User: The target is a helix-turn-helix domain-containing protein from the Rhizobium/Agrobacterium group.
Target sequence: MVKETTLAVPLFIKERRKKLNISQEKLAERVGVTTATISNLETGRNGFTDKTLAAIAEALKCRPVDLLVPMGNDDKVDGEVAVKALLRKISGLPEDAINPLWRLISGYLEDAE
Starting binder sequence: SNMSESEQKFYIEVSPLIIKILKLGEKRSKKKAKKFMKKLIKMLRKFLPEKQRKTLDSMRLFVKLALEITNKEVEEIFANN

Structure prediction before any mutation:
């Protein structure tokens, strides 16, 4: 009974398949699932396996991780400004958390490989 | 659907941040990305109210998929004291 506190992970399939002019039915055929399965994944009604996620990503010519977030623009924005803006959108995160979190994030991003 | 509107809102706010950071740091090793994620989760939990902390703790599947790691590795990231 953990479902009341556990988020469904919504899959952001719709915009990507529409960009490729692929219906839910055609995507379902390519993945080997029912059309209802695709519809339910788009609305977050069904769970999914790593295999199903990978198959959808392959059919949509993207990475599995691309299905986990809303489709957005590529990064052309200052990393600090953009990241702090995203941090400030997080409900419940106080303003005094922004600079410590940015210092952690920037340390990771600037670490030489 | 099992999640409240506020829980879904928090998820939609946090997931793009994490993905943006991981894309900006895509040339970092997986080991460094896991270590960073553990520190990020710990720091977020420090500052967030209890409701949002519970939602964050429920994002294990998201983190597993974003880092392409195992169940054992994701549990190590979310391990609390």
């Amino acid at each position: 009974m953990v479902k009341e506190t556990t988020l469904a992970v919504p899959l952001f399939i719709k915009e990507r398949r529409k960009k490729l002019n692929i219906s839910q039915e055609k995507l379902a055929e390519r993945v080997g699932v029912t059309t209802a399965t695709i519809s339910n994944l788009e609305t977050g009604r069904n769970g999914f396996t790593d295999k199903t996620l990978a198959a959808i990503a392959e059919a949509l010519k993207c990475r599995p991780v691309d299905l986990l977030v809303p489709m957005g623009n590529d990064d052309k924005v200052d990393g600090e400004v953009a990241v702090k803006a995203l941090l400030r959108k997080i409900s419940g995160l106080p303003e005094d958390a922004i600079n410590p979190l940015w210092r952690l994030i920037s340390g990771y991003l600037e670490d030489a490989e | 659907s099992n999640m409240s509107e506020s829980e879904q809102k928090f998820y939609i706010e946090v997931s793009p941040l994490i993905i943006k950071i991981l894309k900006l740091g895509e040339k970092r090793s997986k080991k460094k990305a896991k270590k960073f994620m553990k520190k990020l989760i710990k720091m977020l939990r420090k500052f967030l109210p209890e409701k949002q902390r519970k939602t964050l703790d429920s994002m294990r599947l998201f983190v597993k998929l974003a880092l392409e790691i195992t169940n054992k590795e994701v549990e190590e990231i979310f391990a609390n004291n």
Every structure and every binding outcome we discuss is a computer prediction, not a laboratory measurement. The first variant combines I21W, L22M and L65G. In the binder's helix 1, Ile21 lies against the target's Ile105 and Tyr108, while Leu22 only grazes Tyr108. In helix 3, Leu65 touches the target's Phe48, Leu53 and Leu68. Is binding to the target predicted to be enhanced by this variant?

Advisor: No, it is predicted to be severely diminished, so the starting design remains the working design. The model finds no placement of this variant that can be trusted, which leaves no new contacts to read. Trp is much bulkier than Ile, and Gly gives up Leu65's side chain altogether. Either could plausibly do harm, but the three swaps came together and can't be separated.

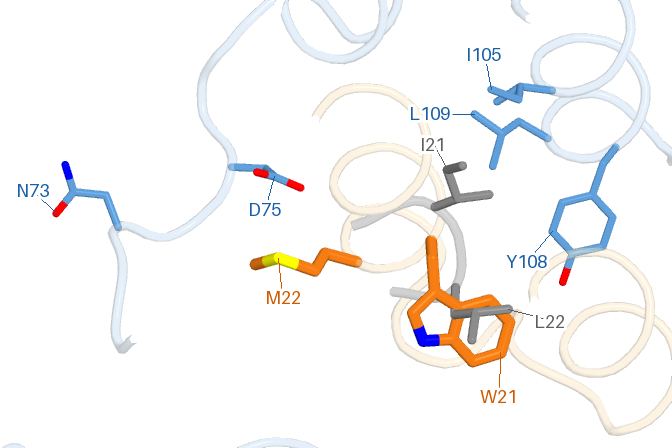
I21W and L22M laid onto the earlier pose, with old side chains gray, new ones orange and the target's Asn73, Asp75, Ile105, Tyr108 and Leu109 blue. Only one of the repeated predictions is pictured each time, with dashes for its possible hydrogen bonds; the text follows the consensus of the predictions, so the two can differ.

User: Next is Y11M alone. Tyr11, in the binder's helix 1, rests on the target's Leu7 and Val9. Would you expect Y11M to help this binder engage the target?

Advisor: No, predicted engagement seems essentially unaffected, and the working design stays the same. Met11 keeps the contact with the target's Val9 but drops Leu7. Both side chains can make nonpolar contacts, which may be why the exchange costs so little here.

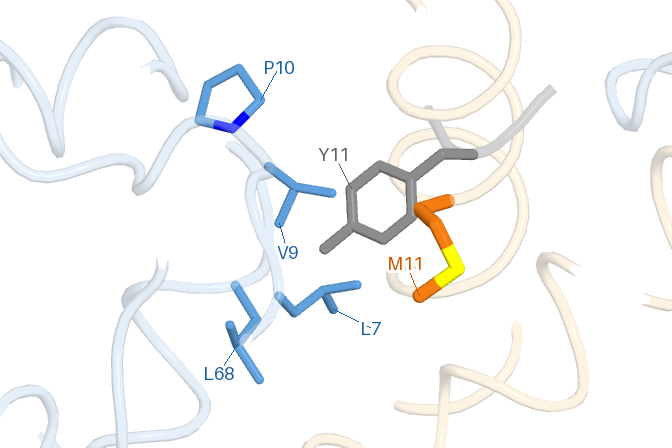
Y11M beside the target's Leu7, Val9, Pro10 and Leu68.

User: Now R28I, in the loop after helix 1. Arg28's side chain hydrogen-bonds to the backbone of the target's Tyr108, Leu109 and Asp111, and it also lies against Tyr108 and Asp111. Does the R28I variant retain less predicted affinity for the target than the working design?

Advisor: No, it is predicted to hold more, so Ile28 is carried forward. Ile28 touches the target's Tyr108, Asp111 and Ala112, but the hydrogen bonds are gone. Elsewhere, the binder's Met3 now reaches Pro10, Tyr11 reaches Leu68 and Ile12 reaches Pro70. Those added contacts may help, though the contacts alone don't really explain why losing three hydrogen bonds should pay off.

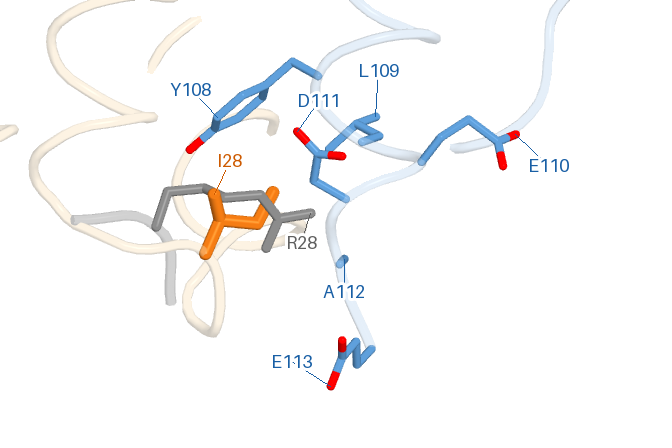
R28I beside the target's Tyr108, Leu109, Glu110, Asp111, Ala112 and Glu113.

User: On that new working design, take L17I, L65M and E68R together. Leu17 in helix 1 touches the target's Leu86 and Leu87. Leu65 in helix 3 now meets Pro64, Val65 and Leu68. Glu68, in a loop, has no steady contact. Claim: this variant is predicted to be a better binder than the working design. Agree or disagree?

Advisor: Disagree; it is predicted to bind worse, and the working design is kept. Ile17 trades the target's Leu87 for Ile90. Met65 keeps Leu68 but exchanges Pro64 and Val65 for Asp50 and Leu53. Arg68 still touches nothing steadily. The binder's Lys23 even gains a salt bridge with the target's Asp74, while sitting near the like-charged Arg63. The contacts don't show which swap is to blame.

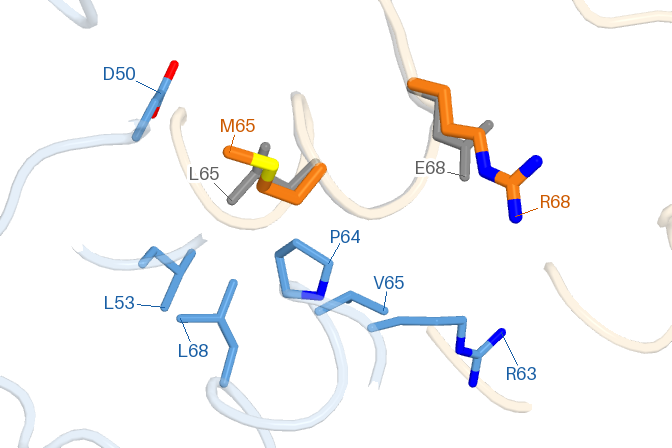
L65M and E68R beside the target's Asp50, Leu53, Arg63, Pro64, Val65 and Leu68.

User: F47Y is next, on its own. Phe47, in the binder's helix 2, lies against the target's Pro94, Asp96, Ala97 and Pro100. Is predicted binding enhanced by the F47Y variant?

Advisor: No, it is predicted to be diminished, so Phe47 stays. Tyr47 keeps the target's Pro94, Asp96 and Ala97 but loses Pro100. Tyr is nearly the same shape as Phe with a polar hydroxyl added, so the likely cost is a poorer match to this largely nonpolar patch.

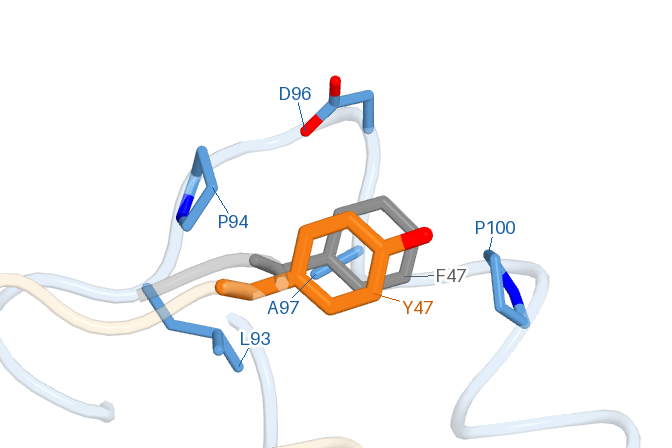
F47Y beside the target's Leu93, Pro94, Asp96, Ala97 and Pro100.

User: What about K23I, K39H and F62I together? Lys23 in helix 1 has no steady contact in the working design. Lys39 in helix 2 lies along the target's Leu104. Phe62 in helix 3 covers Val65, Leu68 and Val69. Would you expect this trio to help the binder engage the target?

Advisor: No, it is predicted to hinder engagement, and none of the three is kept. Ile23 merely brushes the target's Arg63, and His39 still touches Leu104. Ile62 is reduced to a light touch on Leu68. The shrinking of the Phe62 contact, from a large aromatic ring to a smaller side chain, is a plausible cause, but the other two swaps can't be excluded.

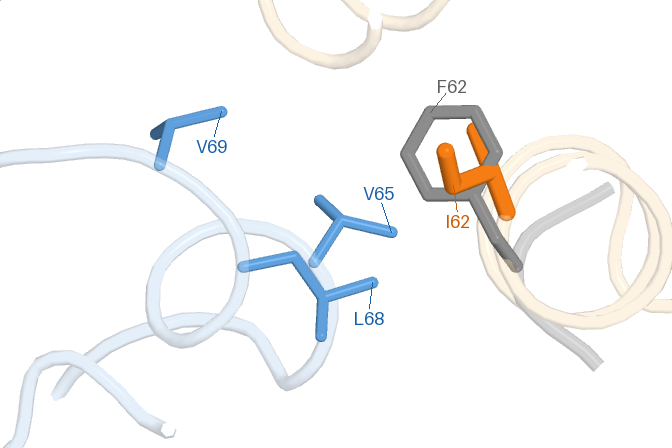
F62I beside the target's Val65, Leu68 and Val69.

User: Then F47I, L48V and F62E. Phe47 still covers the target's Pro94, Asp96, Ala97 and Pro100, the neighboring loop residue Leu48 touches Leu93, and Phe62 covers Val65, Leu68 and Val69. Does this variant retain less predicted affinity than the working design?

Advisor: Yes, it is predicted to retain less, so the working design is unchanged. Ile47 touches the target's Leu93, Pro94, Ala97 and Leu101, again without Pro100. Val48 makes only slight contact with Gly92 and Leu93, and Glu62 keeps just Leu68. Putting a charge where Phe62 met nonpolar residues looks unfavorable, but the loss belongs to the set, not to any one swap.

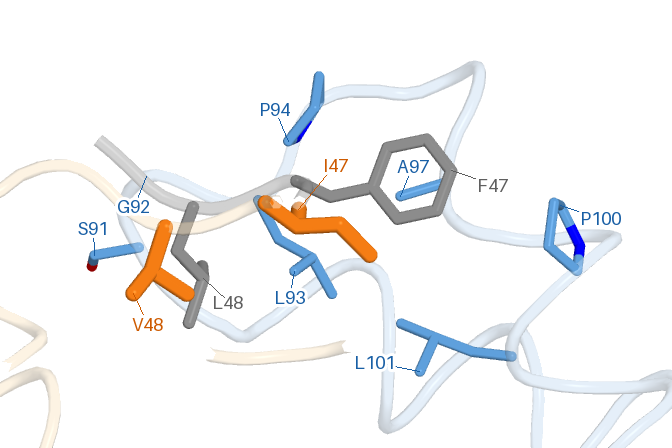
F47I and L48V beside the target's Ser91, Gly92, Leu93, Pro94, Ala97, Pro100 and Leu101.

User: K32L comes alone. Lys32, in helix 2, sits against the target's Asp111. Claim: the K32L variant is predicted to be a better binder than the working design. Agree or disagree?

Advisor: Disagree; it is predicted to bind worse, and Lys32 stays. Leu32 loses the target's Asp111 and only skims Tyr108. The likely reason is charge: Lys is positive and suits the negative Asp111, whereas Leu offers it nothing.

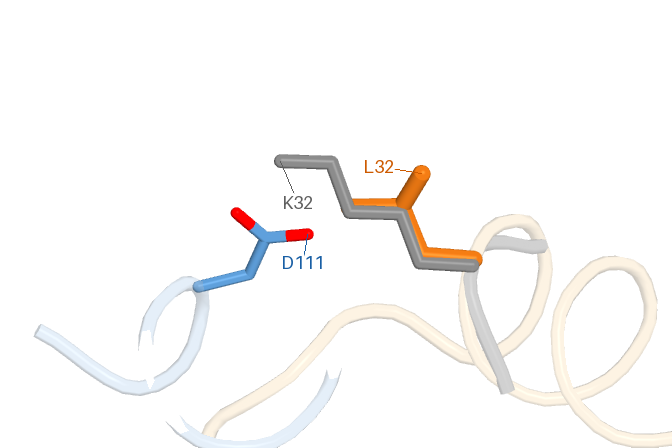
K32L beside the target's Asp111.

User: Next, I28R, M43I and T55Y. Ile28 touches the target's Tyr108, Asp111 and Ala112. Met43 in helix 2 reaches Pro100, Leu101 and Leu104. Thr55 in helix 3 has no steady contact. Is binding predicted to be enhanced by this variant, which puts Arg back at position 28?

Advisor: No, it is predicted to be severely diminished, so Ile28 remains. The whole binder shifts on the target. Arg28 now only grazes Tyr108, without its original hydrogen bonds, Ile43 loses Pro100, and Tyr55 still finds no steady partner. With the pose moved and three swaps made at once, the contacts can't say which swap is responsible.

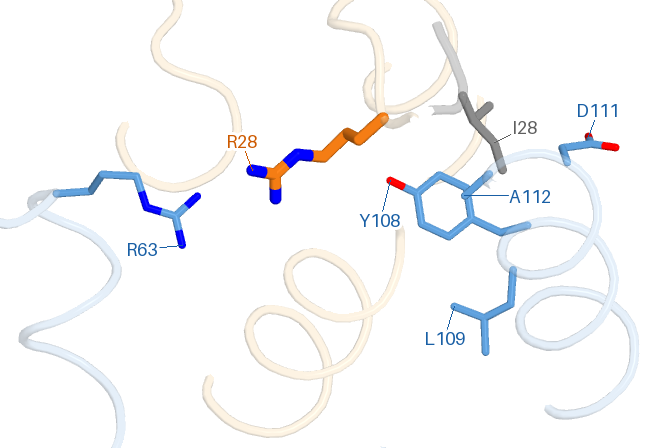
I28R beside the target's Arg63, Tyr108, Leu109, Asp111 and Ala112.

User: I28R returns with different partners, P16S and I19Y. Pro16 in helix 1 touches the target's Pro70, Ile19 lightly meets Val65 and Val69, and Ile28 still touches Tyr108, Asp111 and Ala112. Would you expect this combination to help the binder engage the target?

Advisor: Yes, it is predicted to help, so Ser16, Tyr19 and Arg28 are all carried forward. Tyr19 now lies firmly against the target's Val65 and Val69 and hydrogen-bonds to Asp66. Arg28 regains its hydrogen bonds to the backbone of Tyr108, Leu109 and Asp111, and also touches Glu113. Ser16 makes only faint contact with Val69 and Pro70. Tyr can offer both an aromatic ring and a polar group, which may suit this mixed patch, but the gain is shared among three swaps.

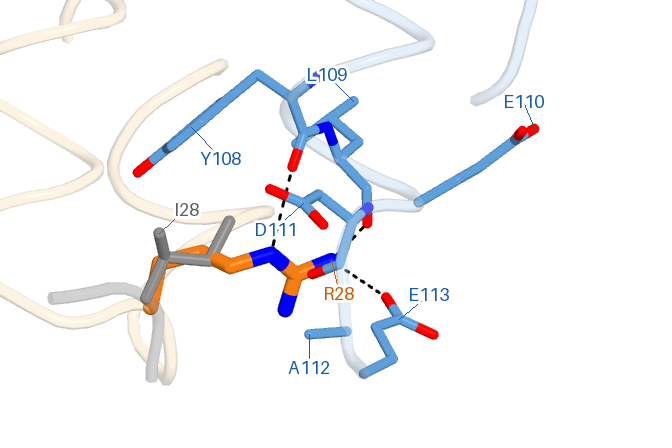
I28R beside the target's Tyr108, Leu109, Glu110, Asp111, Ala112 and Glu113.

User: On this updated working design, try K23L, K32R and A66V. Lys23 now forms a salt bridge with the target's Asp74, Lys32 forms one with Asp111, and Ala66 in helix 3 just meets Val65. Does this variant retain less predicted affinity than the working design?

Advisor: Yes, it is predicted to retain far less, and all three swaps are dropped. Leu23 still touches the target's Asp74 but can't pair with its charge. Arg32 bridges to Glu113 instead of Asp111. Val66 fills in against Val65, evidently without making up for the rest. Losing the two original charge pairs is a reasonable suspect, though the swaps aren't isolated.

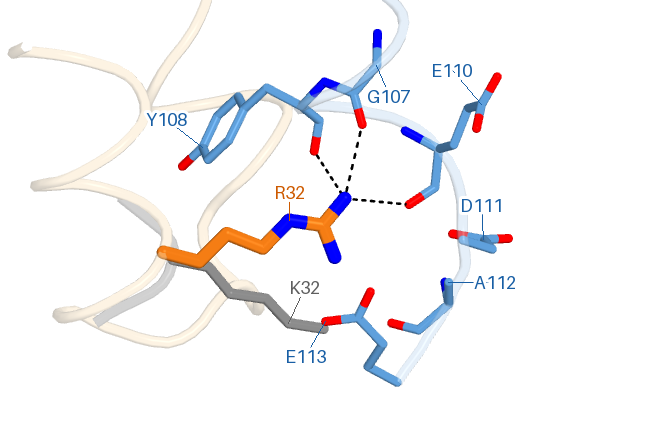
K32R beside the target's Gly107, Tyr108, Glu110, Asp111, Ala112 and Glu113.

User: Now F47D, L65A and E68M. Phe47 covers the target's Pro94, Asp96, Ala97 and Pro100, Leu65 touches Pro64 and Val65, and Glu68 comes lightly against Arg63. Claim: this variant is predicted to be a better binder than the working design. Agree or disagree?

Advisor: Disagree; it is predicted to bind far worse, and the working design stands. The binder moves to a different pose, in which Asp47 and Met68 have no steady contact and Ala65 touches the target's Gly92. A negative charge is a poor substitute for Phe47 on a nonpolar patch that also contains Asp96, but the other two swaps may contribute.

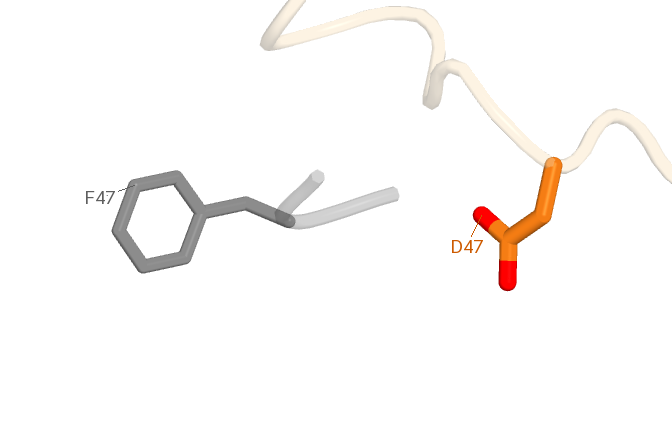
F47D, with the old binder laid onto the new pose; no target residue is close enough to be drawn.

User: How about N2K, Y19R and M43Y? Asn2, in the loop at the start of the binder, has no steady contact. Tyr19 touches the target's Val65 and Val69 and hydrogen-bonds to Asp66. Met43 reaches Pro100, Leu101 and Leu104. Is predicted binding enhanced by this variant?

Advisor: No, it is predicted to be severely diminished, so nothing is carried forward. Lys2 only grazes the target's Ala8 and Thr43. Arg19 forms a salt bridge with Asp66 but sits near the like-charged Arg63 and loses Val65. Tyr43 keeps all three of Met43's partners. Repulsion between Arg19 and Arg63 may contribute, but the set doesn't isolate it.

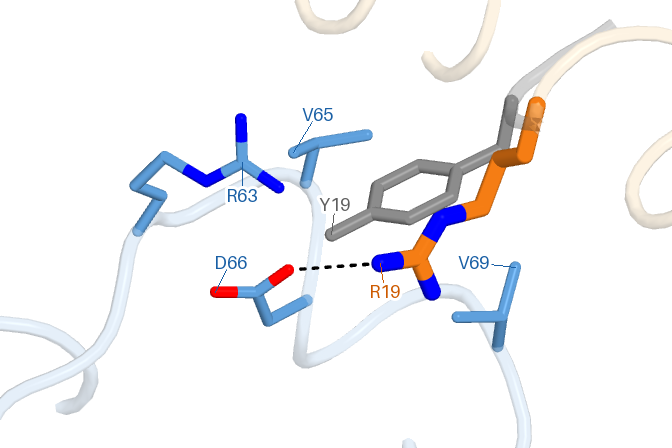
Y19R beside the target's Arg63, Val65, Asp66 and Val69.

User: M43E tests position 43 alone, where Met43 meets the target's Pro100, Leu101 and Leu104. Would you expect M43E to help this binder engage the target?

Advisor: No, it is predicted to hinder engagement, and Met43 is kept. Glu43 holds on to Leu104 only. A charged side chain is likely to be poorly matched to three nonpolar neighbors.

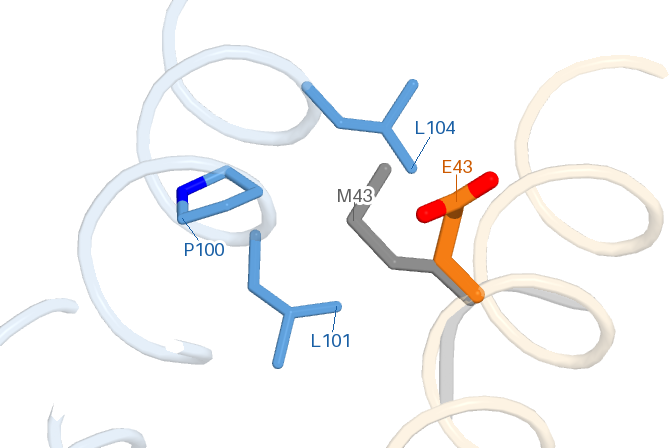
M43E beside the target's Pro100, Leu101 and Leu104.

User: F47W goes back to position 47, again alone, with Phe47 still on the target's Pro94, Asp96, Ala97 and Pro100. Does the F47W variant retain less predicted affinity than the working design?

Advisor: Yes, it is predicted to retain less, so Phe47 stays. Trp47 keeps the target's Pro94, Asp96 and Ala97 but loses Pro100, just as Tyr47 did. Trp is aromatic but larger, so size may be the problem here.

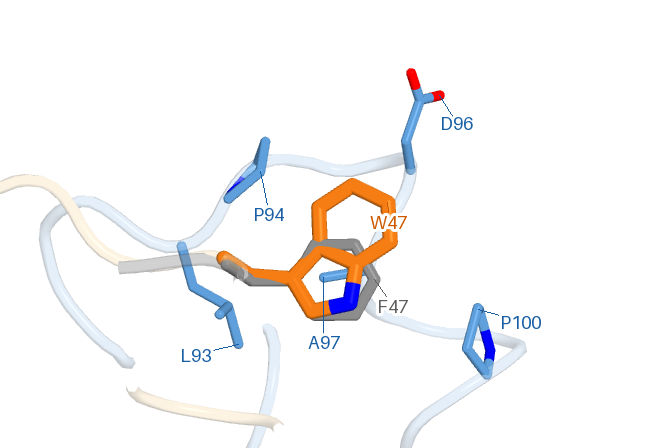
F47W beside the target's Leu93, Pro94, Asp96, Ala97 and Pro100.

User: And K39R alone? Lys39 lies along the target's Leu104. Claim: the K39R variant is predicted to be a better binder than the working design. Agree or disagree?

Advisor: Disagree; it is predicted to be about equal, and Lys39 is kept. Arg39 touches the same Leu104. Both side chains are long and positively charged, which probably explains the small effect.

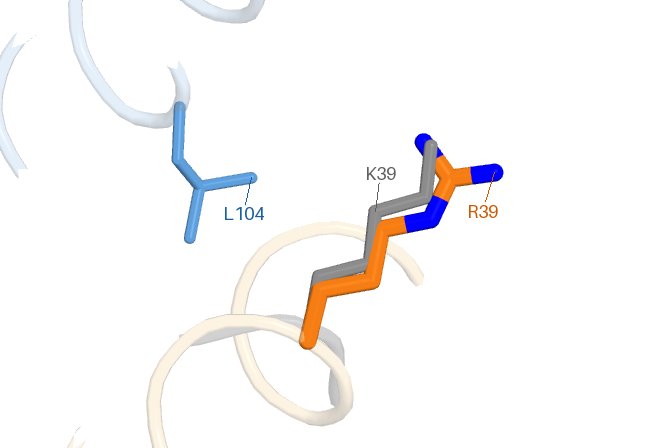
K39R beside the target's Leu104.

User: Which design is the overall best, and how does it differ from the start?

Advisor: It is the variant that brought in P16S, I19Y and I28R. Since position 28 is Arg again, only Ser16 and Tyr19 differ from the starting design, and the predicted improvement over that start is large.
Final binder sequence: SNMSESEQKFYIEVSSLIYKILKLGEKRSKKKAKKFMKKLIKMLRKFLPEKQRKTLDSMRLFVKLALEITNKEVEEIFANN

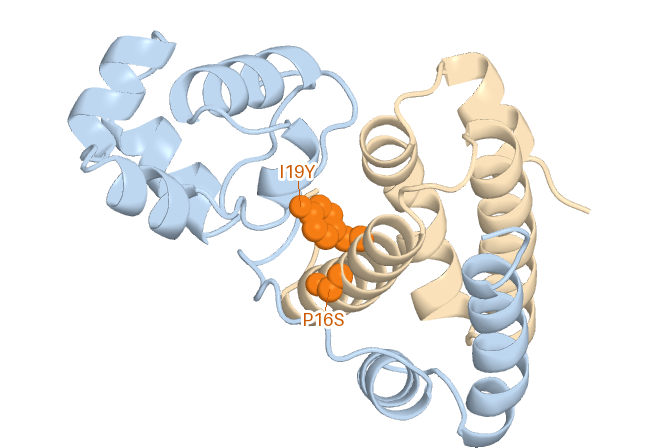
The whole final complex, with the target pale blue, the binder pale orange and the side chains that differ from the start as orange spheres.

User: So what does this target want from a binder?

Advisor: The predictions favor nonpolar side chains from the binder's helix 2 on the target's 94–104 stretch. Phe47 is the clearest case: Tyr and Trp each lose ground alone, and Ile and Asp appear only in losing sets. At position 43, keep Met and avoid Glu; Ile and Tyr remain unresolved, since they were tried only in combinations.

Near the target's Asp111, position 32 favors Lys. Leu is worse alone, and even Arg sits in a losing set. Position 39 accepts Lys or Arg against Leu104, and position 11 accepts Tyr or Met.

Around the target's Val65, Asp66 and Val69, Tyr19 is promising because it pairs an aromatic ring with a hydrogen bond, though its benefit was never isolated. Large nonpolar residues at 62 and 65 also look worth keeping, but every test there was part of a set. Position 28 depends on context: Ile is favored over Arg in the starting design, yet Arg belongs to the best one.

Above all, the predictions advise against placing charge on the nonpolar patches, or removing the positive charge that faces Asp111.